# Nanobody substitutions at an interface with NifD

The target was nitrogen fixation protein NifD from Nitrospirota, possibly a single domain of it.

Target sequence: MKMIQAVIRTERFKTVEEALDKSGYSSLTTTMVMGRGHQKGLQVGSTHYTTLPKQMVWVVVEDDQVEKAVDIIATAAETGNIGDGKIFVLNVADVIRIRTRERGASAI

Starting nanobody, numbered sequentially along its chain: QVQLVESGGGLVQVGGSLRLSCVVSGSVSSLILIGWYRQAPGKRREMVADIVTADNINYAGSVKGRFTISRDNAKKTSYLQMNNVKPEDTGVYYCRLLYDSVYWGQGTQVTVSS

Structure prediction before any mutation:
């Protein structure tokens, strides 16, 4: 099992959500986060780095679904410009449904 | 089954214009995202332009002001109007659809001659 953790533009979240739902990945978790922007080409001394709002989206998938899910999220989130964000693919050792204590794939 | 067919490619002179079309066929009730990518020889496929629901249109910086993307929902067709073309616009242009998966067309060749 893998967790697909995407940090994307806030304005692209609705598109990502719709695409994941249409594709059968309707179980997702999301939160707004503040990411540090890095200003390059400092002219005078240090430049204050401000955090920028980004949307973080999580979905857990089986290993054979990772490439499809990544492709869907990347397609929905990209604008072709700097700041489109990143997708992290994390190993998930186990998933446990709190209500039933089911484990693994059946608990996703 | 969903299919995308690009057309309108060919030879065009530097500074000239060309219009590409992409027709979507199959059972598609809505277009979440439709757009264009291109791939030059020896380079990665790159985004050119897309339309995300309603009137949210995005362009790559390299084509902004020169290319115009549009769509006709009744015909399930996207157009890419390429104006003031440059040699770096040469490549295979692919239509891309996001619906219940990501779909690609087979591409149409655009060659800009000096």
């Amino acid at each position: 099992m893998k967790m697909i953790q995407a940090v994307i533009r806030t304005e692209r979240f609705k598109t990502v959500e719709e695409a994941l739902d249409k594709s059968g990945y309707s179980s997702l978790t999301t939160t707004m986060v503040m990411g540090r922007g890095h200003q390059k080409g400092l002219q005078v001394g240090s430049t204050h780095y401000t955090t920028l709002p980004k949307q973080m989206v999580w979905v857990v998938v089986e290993d054979d679904q990772v490439e499809k899910a990544v492709d869907i999220i990347a397609t929905a989130a990209e604008t072709g410009n700097i700041g489109d964000g990143k997708i992290f693919v994390l190993n998930v050792a186990d998933v446990i449904r709190i209500r039933t204590r089911e484990r693994g794939a059946s608990a996703i | 089954q969903v299919q995308l067919v690009e057309s309108g490619g060919g030879l065009v002179q530097v500074g000239g214009s060309l219009r590409l079309s992409c027709v979507v066929s199959g059972s598609v009730s809505s277009l979440i995202l439709i757009g264009w990518y291109r791939q030059a020889p020896g380079k990665r496929r790159e985004m050119v332009a897309d339309i995300v629901t309603a009137d949210n249109i995005n362009y790559a910086g390299s084509v902004k002001g020169r290319f115009t993307i549009s769509r006709d929902n009744a015909k399930k067709t996207s157009y890419l109007q390429m104006n003031n073309v440059k040699p770096e616009d040469t490549g295979v242009y692919y239509c891309r659809l996001l619906y219940d998966s990501v779909y690609w067309g087979q591409g149409t060749q655009v060659t800009v001659s000096s």

Every structure and binding outcome described here was computed, and none was measured.

## The CDR loops and the target's helices

The first design changed Leu98 to Lys in CDR3 and ranked far worse than the starting nanobody. The leucine had rested against the target's Ala19, Ile72, Thr75 and Ala76, a largely nonpolar helical patch. With lysine, the complex could not be modelled reliably, plausibly because this patch offered nothing to offset a buried charge.

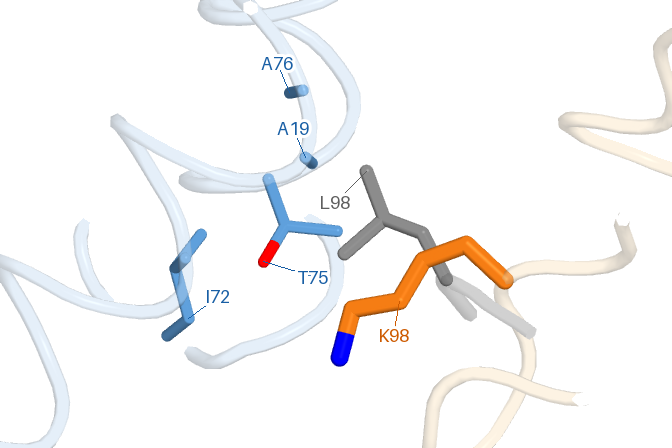
Leu98 to Lys beside target Ala19, Ile72, Thr75 and Ala76, with the old side chain gray, the new one orange and target residues blue. Throughout, dashed lines are the polar contacts of just the one model drawn; some don't hold up in repeat predictions, and the text doesn't count them.

Substituting Ile32 to Tyr in CDR1 was predicted to impair binding. Isoleucine had lain along the target's Glu18, Ala19 and Lys22, whereas the variant's placement was uncertain. An aromatic ring may have been too large so close to the helix.

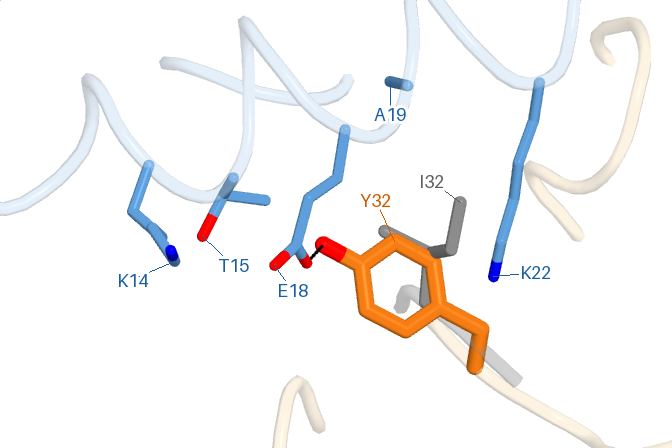
Ile32 to Tyr with target Thr15, Glu18, Ala19 and Lys22.

## CDR2 and the region around Arg12

With Asp50 to Trp in CDR2, the design was far inferior by the score. The aspartate had formed a salt bridge with target Arg12, and the variant had no dependable binding arrangement. Charge and size changed together, but the bulk of the indole ring was a plausible obstacle.

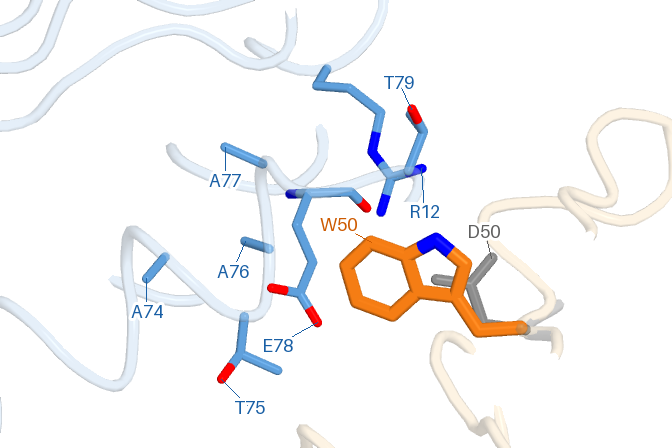
Asp50 to Trp, overlaid on the earlier pose, near target Arg12, Glu78 and Thr79.

A design combining Asp50 to Tyr, Val52 to Glu and Leu98 to Lys ranked far worse, leaving the starting nanobody as the working design. It again put an aromatic residue at position 50 and added a charge where Val52 had met target Thr15. No credible complex emerged, but the lysine had been that damaging alone, so the other two substitutions could not be judged.

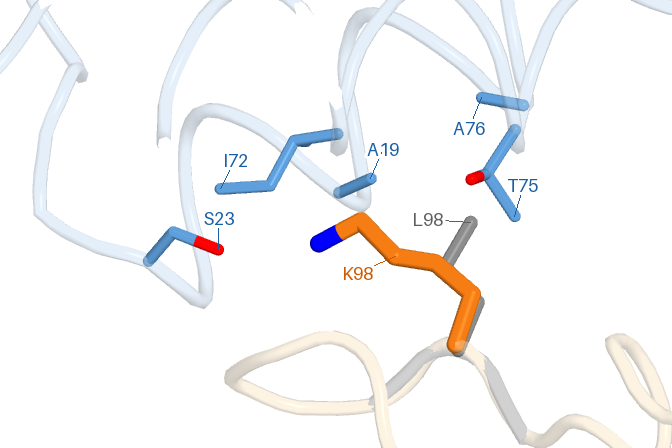
Leu98 to Lys, overlaid on the earlier pose, with target Ala19, Ile72, Thr75 and Ala76.

## The loops around Lys22 and Ser23

Together, Ser29 to Phe in CDR1, Tyr59 to Val in CDR2 and Tyr99 to Met in CDR3 were predicted to impair binding severely. Ser29 had only grazed target Lys22, and Tyr59 target Thr79 and Asn81, while Tyr99 had lain against Lys22. An aromatic ring can shelter a lysine's hydrocarbon stem, so its removal may have mattered, but the variant's position was unresolved and no substitution could be singled out.

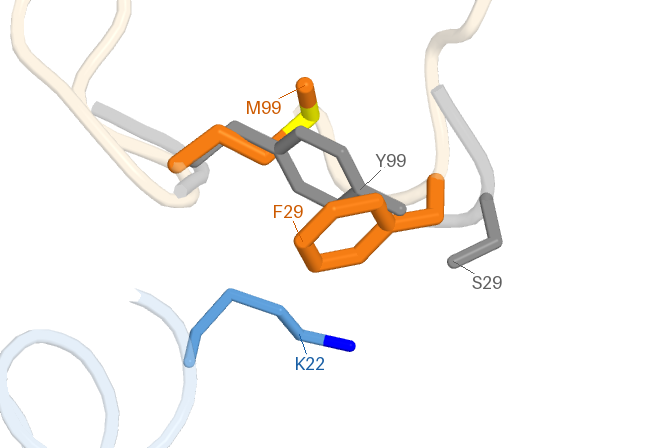
Ser29 to Phe and Tyr99 to Met, overlaid on the earlier pose, around target Lys22.

The pair Ile32 to Leu and Asp100 to Ser also ranked far worse. Both original residues had contacted target Lys22, and Asp100 had a backbone hydrogen bond to target Ser23. No trustworthy model resulted. Either the altered branching at position 32 or the change to a smaller, neutral residue at position 100 could have been responsible.

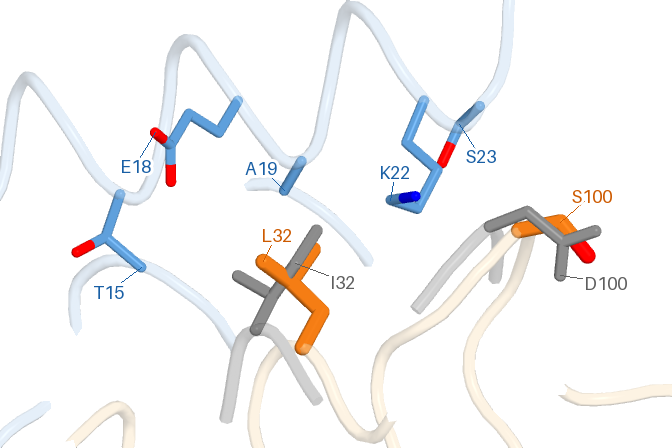
Ile32 to Leu and Asp100 to Ser with target Glu18, Ala19, Lys22 and Ser23.

On its own, Asp100 to Glu was far inferior by the score. Glutamate kept the charge and added just one methylene group, yet the interface was no longer predicted with confidence. The aspartate's particular geometry may have helped hold CDR3 against target Lys22 and Ser23.

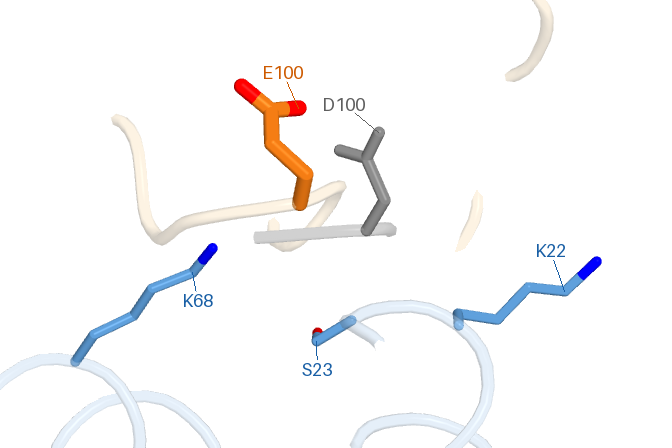
Asp100 to Glu near target Lys22, Ser23 and Lys68.

## CDR3 and the neighbouring loops

The CDR3 substitutions Arg96 to Lys and Ser101 to Gly were predicted to improve binding, and this became the working design. Lys96 kept the arginine's contact with target Thr75 and added a hydrogen bond to it. Ser101 had skimmed target Ser23 and Lys68, whereas Gly101 made a backbone hydrogen bond to Ser23, perhaps because glycine allows conformations that other residues resist. Either new bond, or both, could have produced the gain.

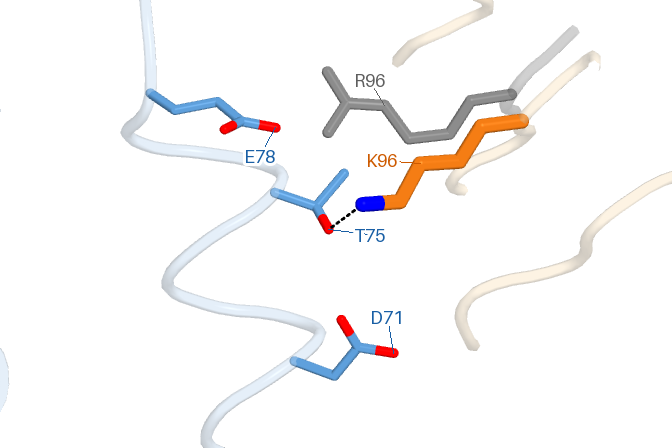
Arg96 to Lys with target Asp71, Thr75 and Glu78.

Adding Leu98 to Thr, Asp100 to Glu and Val102 to Thr gave a design that ranked far worse. The threonines introduced hydroxyl groups where Leu98 had covered the nonpolar patch and Val102 had met target Asp71, Ile72 and Thr75. No reliable complex was found. Greater polarity may have contributed, although Glu100 had already been very unfavorable alone.

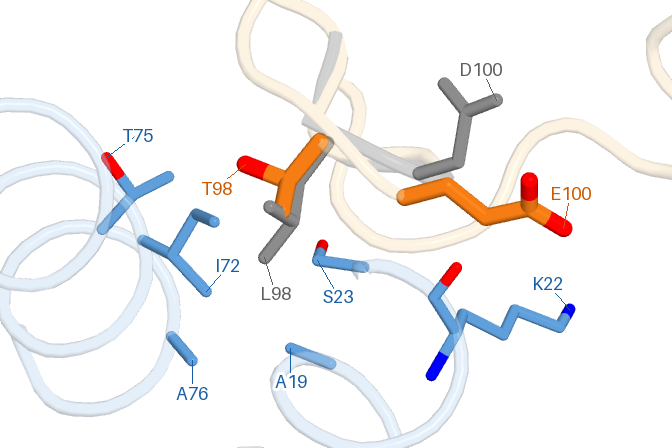
Leu98 to Thr and Asp100 to Glu, overlaid on the earlier pose, with target Ala19, Lys22, Ser23 and Ile72.

Val52 to Ala and Thr53 to Leu in CDR2, together with Lys96 to Asn, were predicted to impair binding greatly. In the working design, Val52 and Thr53 had only marginal contact with target Arg12 and Glu18, respectively, while Lys96 bonded to Thr75. The shorter asparagine may not have reached that threonine, but the variant's uncertain placement left the cause open.

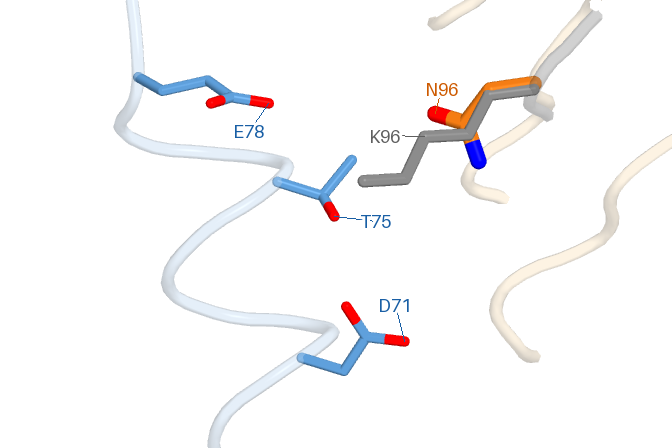
Lys96 to Asn, overlaid on the earlier pose, near target Asp71, Thr75 and Glu78.

The design carrying Ile32 to Tyr and Gly101 to Pro was far inferior by the score. Tyrosine had already been unfavorable in place of the isoleucine that met target Glu18, Ala19 and Lys22. Proline restricts the backbone and lacks an amide hydrogen, so it may also have disrupted the bond to target Ser23. The prediction did not settle on a complex in which to check this.

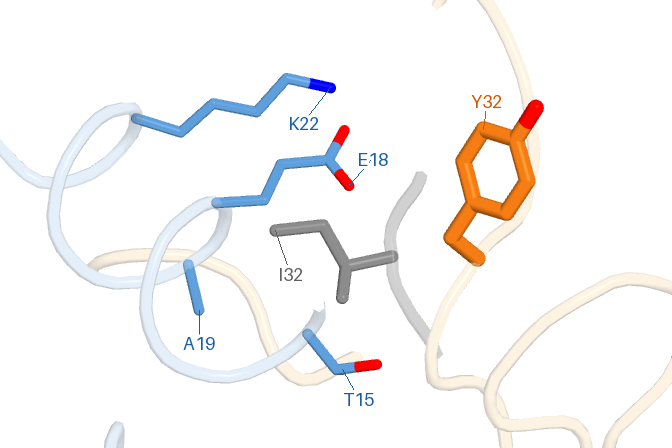
Ile32 to Tyr, overlaid on the earlier pose, with target Glu18, Ala19 and Lys22.

## The CDR2 edge and the helical face

Changing Ala54 to Asp in CDR2 left the ranking essentially unchanged, and the substitution was not kept. Alanine had no consistent target contact, while aspartate formed a salt bridge with target Lys14. Exposed ion pairs often contribute little because water competes for both charges, which may have applied here.

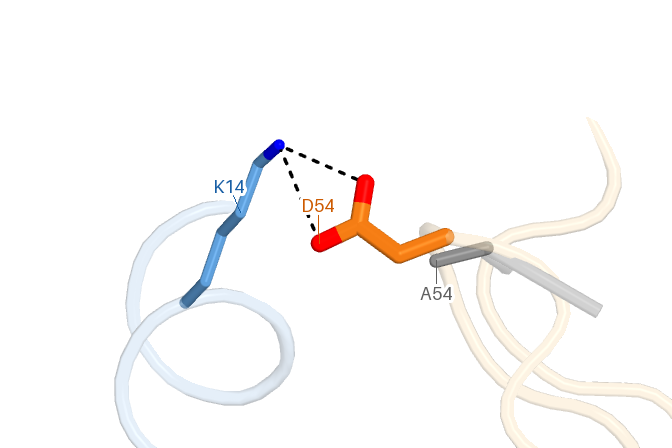
Ala54 to Asp beside target Lys14.

The single substitution Thr53 to Ser ranked worse. Serine hydrogen-bonded to target Glu18, which threonine had only brushed, but the nanobody shifted. Its Leu33 gained contact with target Ala76, Val52 with Glu18, and Met47 formed a backbone hydrogen bond with Thr79. Meanwhile, its Ile32 lost contact with Glu18, Asn58 lost Thr79, and framework Tyr37 lost its hydrogen bond to target Glu78. These losses apparently outweighed the gains.

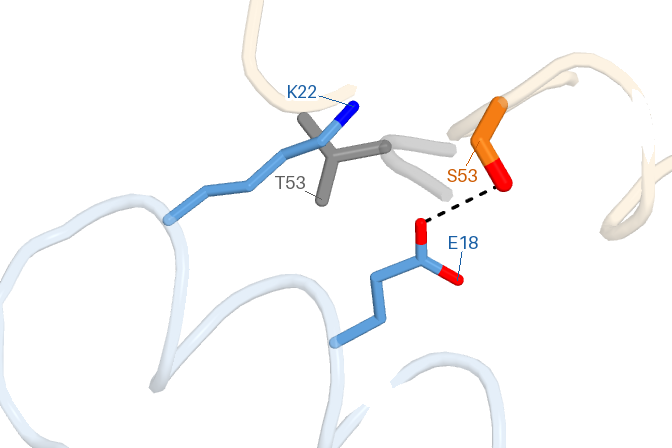
Thr53 to Ser near target Glu18 and Lys22, with the old binder overlaid on the new pose.

In CDR1, Leu33 to Tyr was predicted to impair binding. Tyrosine kept the leucine's contact with target Thr75, but neighbouring Ile32 lost its contact with target Ala19. The larger ring may have eased the loop away from the helix.

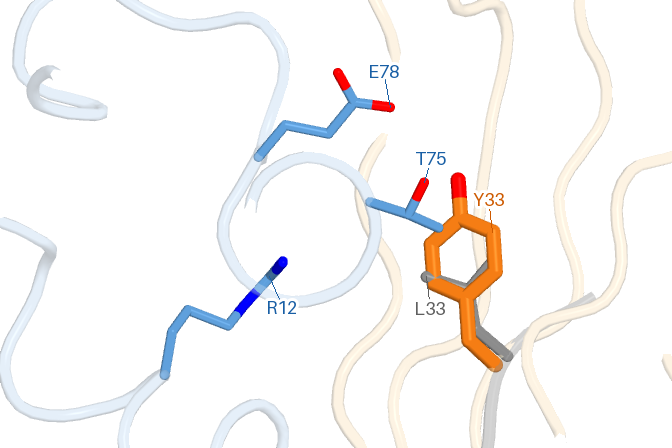
Leu33 to Tyr among target Arg12, Thr75 and Glu78.

A design with Asp50 to Leu, Thr53 to Ser and Asp55 to Gly, all in CDR2, was far superior by the score and became the working design. By then Asp50 no longer bridged to target Arg12 and only grazed target Glu78; leucine lightly touched both. Ser53 bonded to target Glu18, and position 55 had no steady contact before or after. The nanobody's Asn58 gained a hydrogen bond to Arg12, while Met47 lost contact with target Thr79.

Removing an acid near Glu78 may have relieved repulsion without introducing aromatic bulk. No substitution could take the credit alone, however, and Ser53 had been unfavorable by itself.

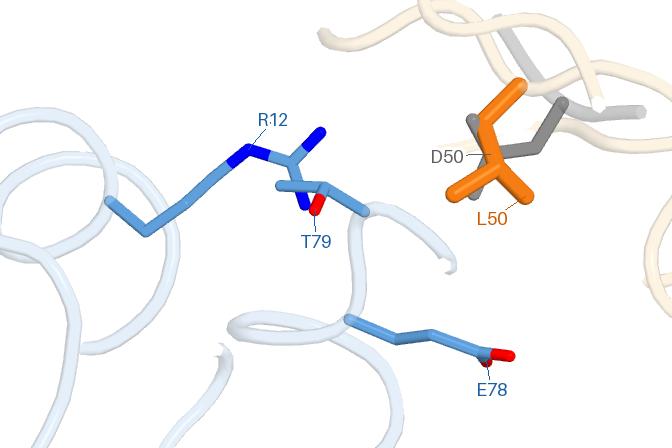
Asp50 to Leu with target Arg12, Glu78 and Thr79.

Leu98 to Phe combined with Asp100 to Glu ranked far worse than this working design and gave no dependable complex. Phenylalanine preserved nonpolar character but might have crowded target Ala19, Ile72, Thr75 and Ala76. Its effect could not be separated from that of Glu100, which had impaired predicted binding alone beside target Lys22 and Ser23.

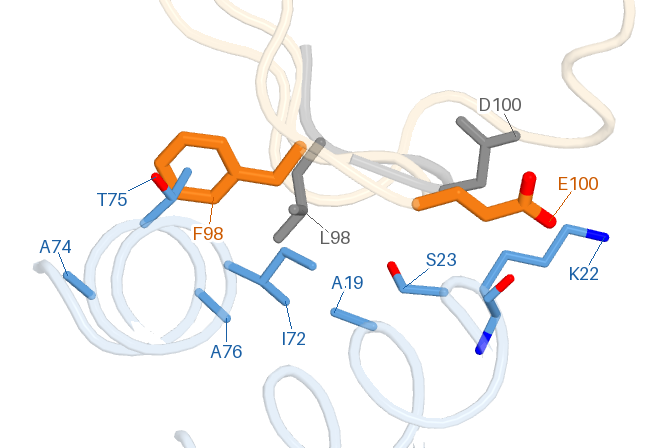
Leu98 to Phe and Asp100 to Glu, overlaid on the earlier pose, with target Ala19, Lys22, Ser23 and Ile72.

Ala54 to Asp, now made in the altered CDR2, was predicted to improve binding and was retained. Neither side chain had a steady target contact this time. The nanobody's Met47 gained contact with target Gly80, and Ser53 lost its bond to target Glu18. These changes did not clearly explain the gain, though an effect on loop shape next to Gly55 was possible.

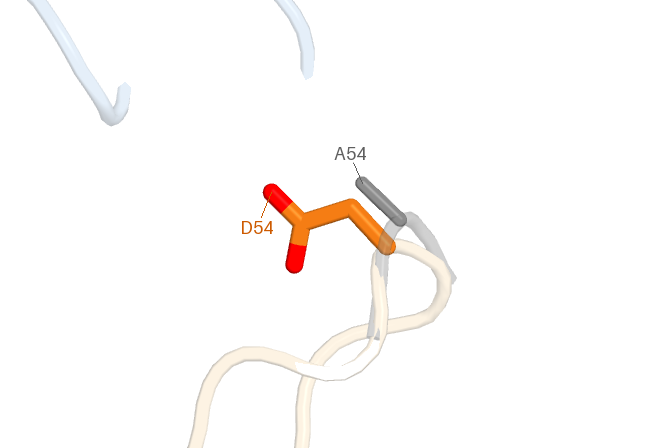
Ala54 to Asp, with no target residue close enough to be drawn.

## What the predictions favor

That design was the best overall and ranked far better than the start, with a confidently predicted interface. It carried Leu50, Ser53, Asp54, Gly55, Lys96 and Gly101.

Final sequence: QVQLVESGGGLVQVGGSLRLSCVVSGSVSSLILIGWYRQAPGKRREMVALIVSDGNINYAGSVKGRFTISRDNAKKTSYLQMNNVKPEDTGVYYCKLLYDGVYWGQGTQVTVSS

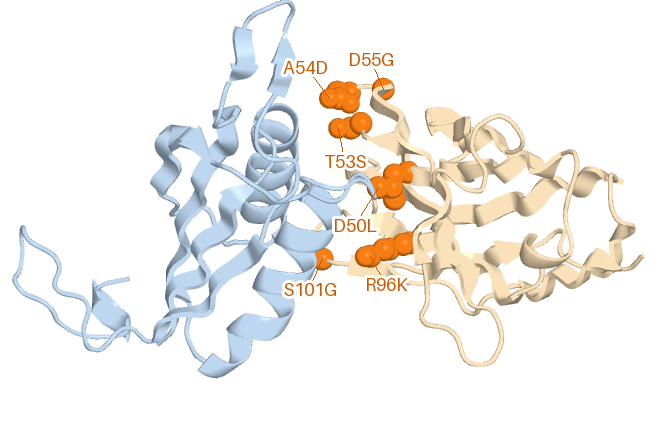
The final complex, with the target pale blue, the binder pale orange and side chains that differ from the start as orange spheres.

On the target's helices, the predictions favored moderately sized aliphatic residues: binder Leu98 over Ala19, Ile72, Thr75 and Ala76, Val102 and Leu33 against Thr75, Ile32 along Glu18, Ala19 and Lys22, and Val52 at Thr15. Around target Lys22 and Ser23, they favored keeping Tyr99 and the short acid Asp100. Flexible Gly101 and long, basic Lys96, favored as a pair, added hydrogen bonds to target Ser23 and Thr75.

At the target's Glu78 to Gly80 loop, the best model used the binder's nonpolar Met47 and Leu50, with Tyr37 hydrogen-bonded to Glu78 and Asn58 to nearby Arg12. Tyr37, Met47 and Asn58 were never varied, so their side-chain preferences remained untested.

The clearest substitutions to avoid were lysine at position 98, glutamate at 100, tryptophan at 50 and tyrosine at 32 or 33. Ser53 and Asp54 appeared in favored designs only alongside other CDR2 changes, and a new hydrogen bond or salt bridge at that edge was not enough by itself to improve predicted binding.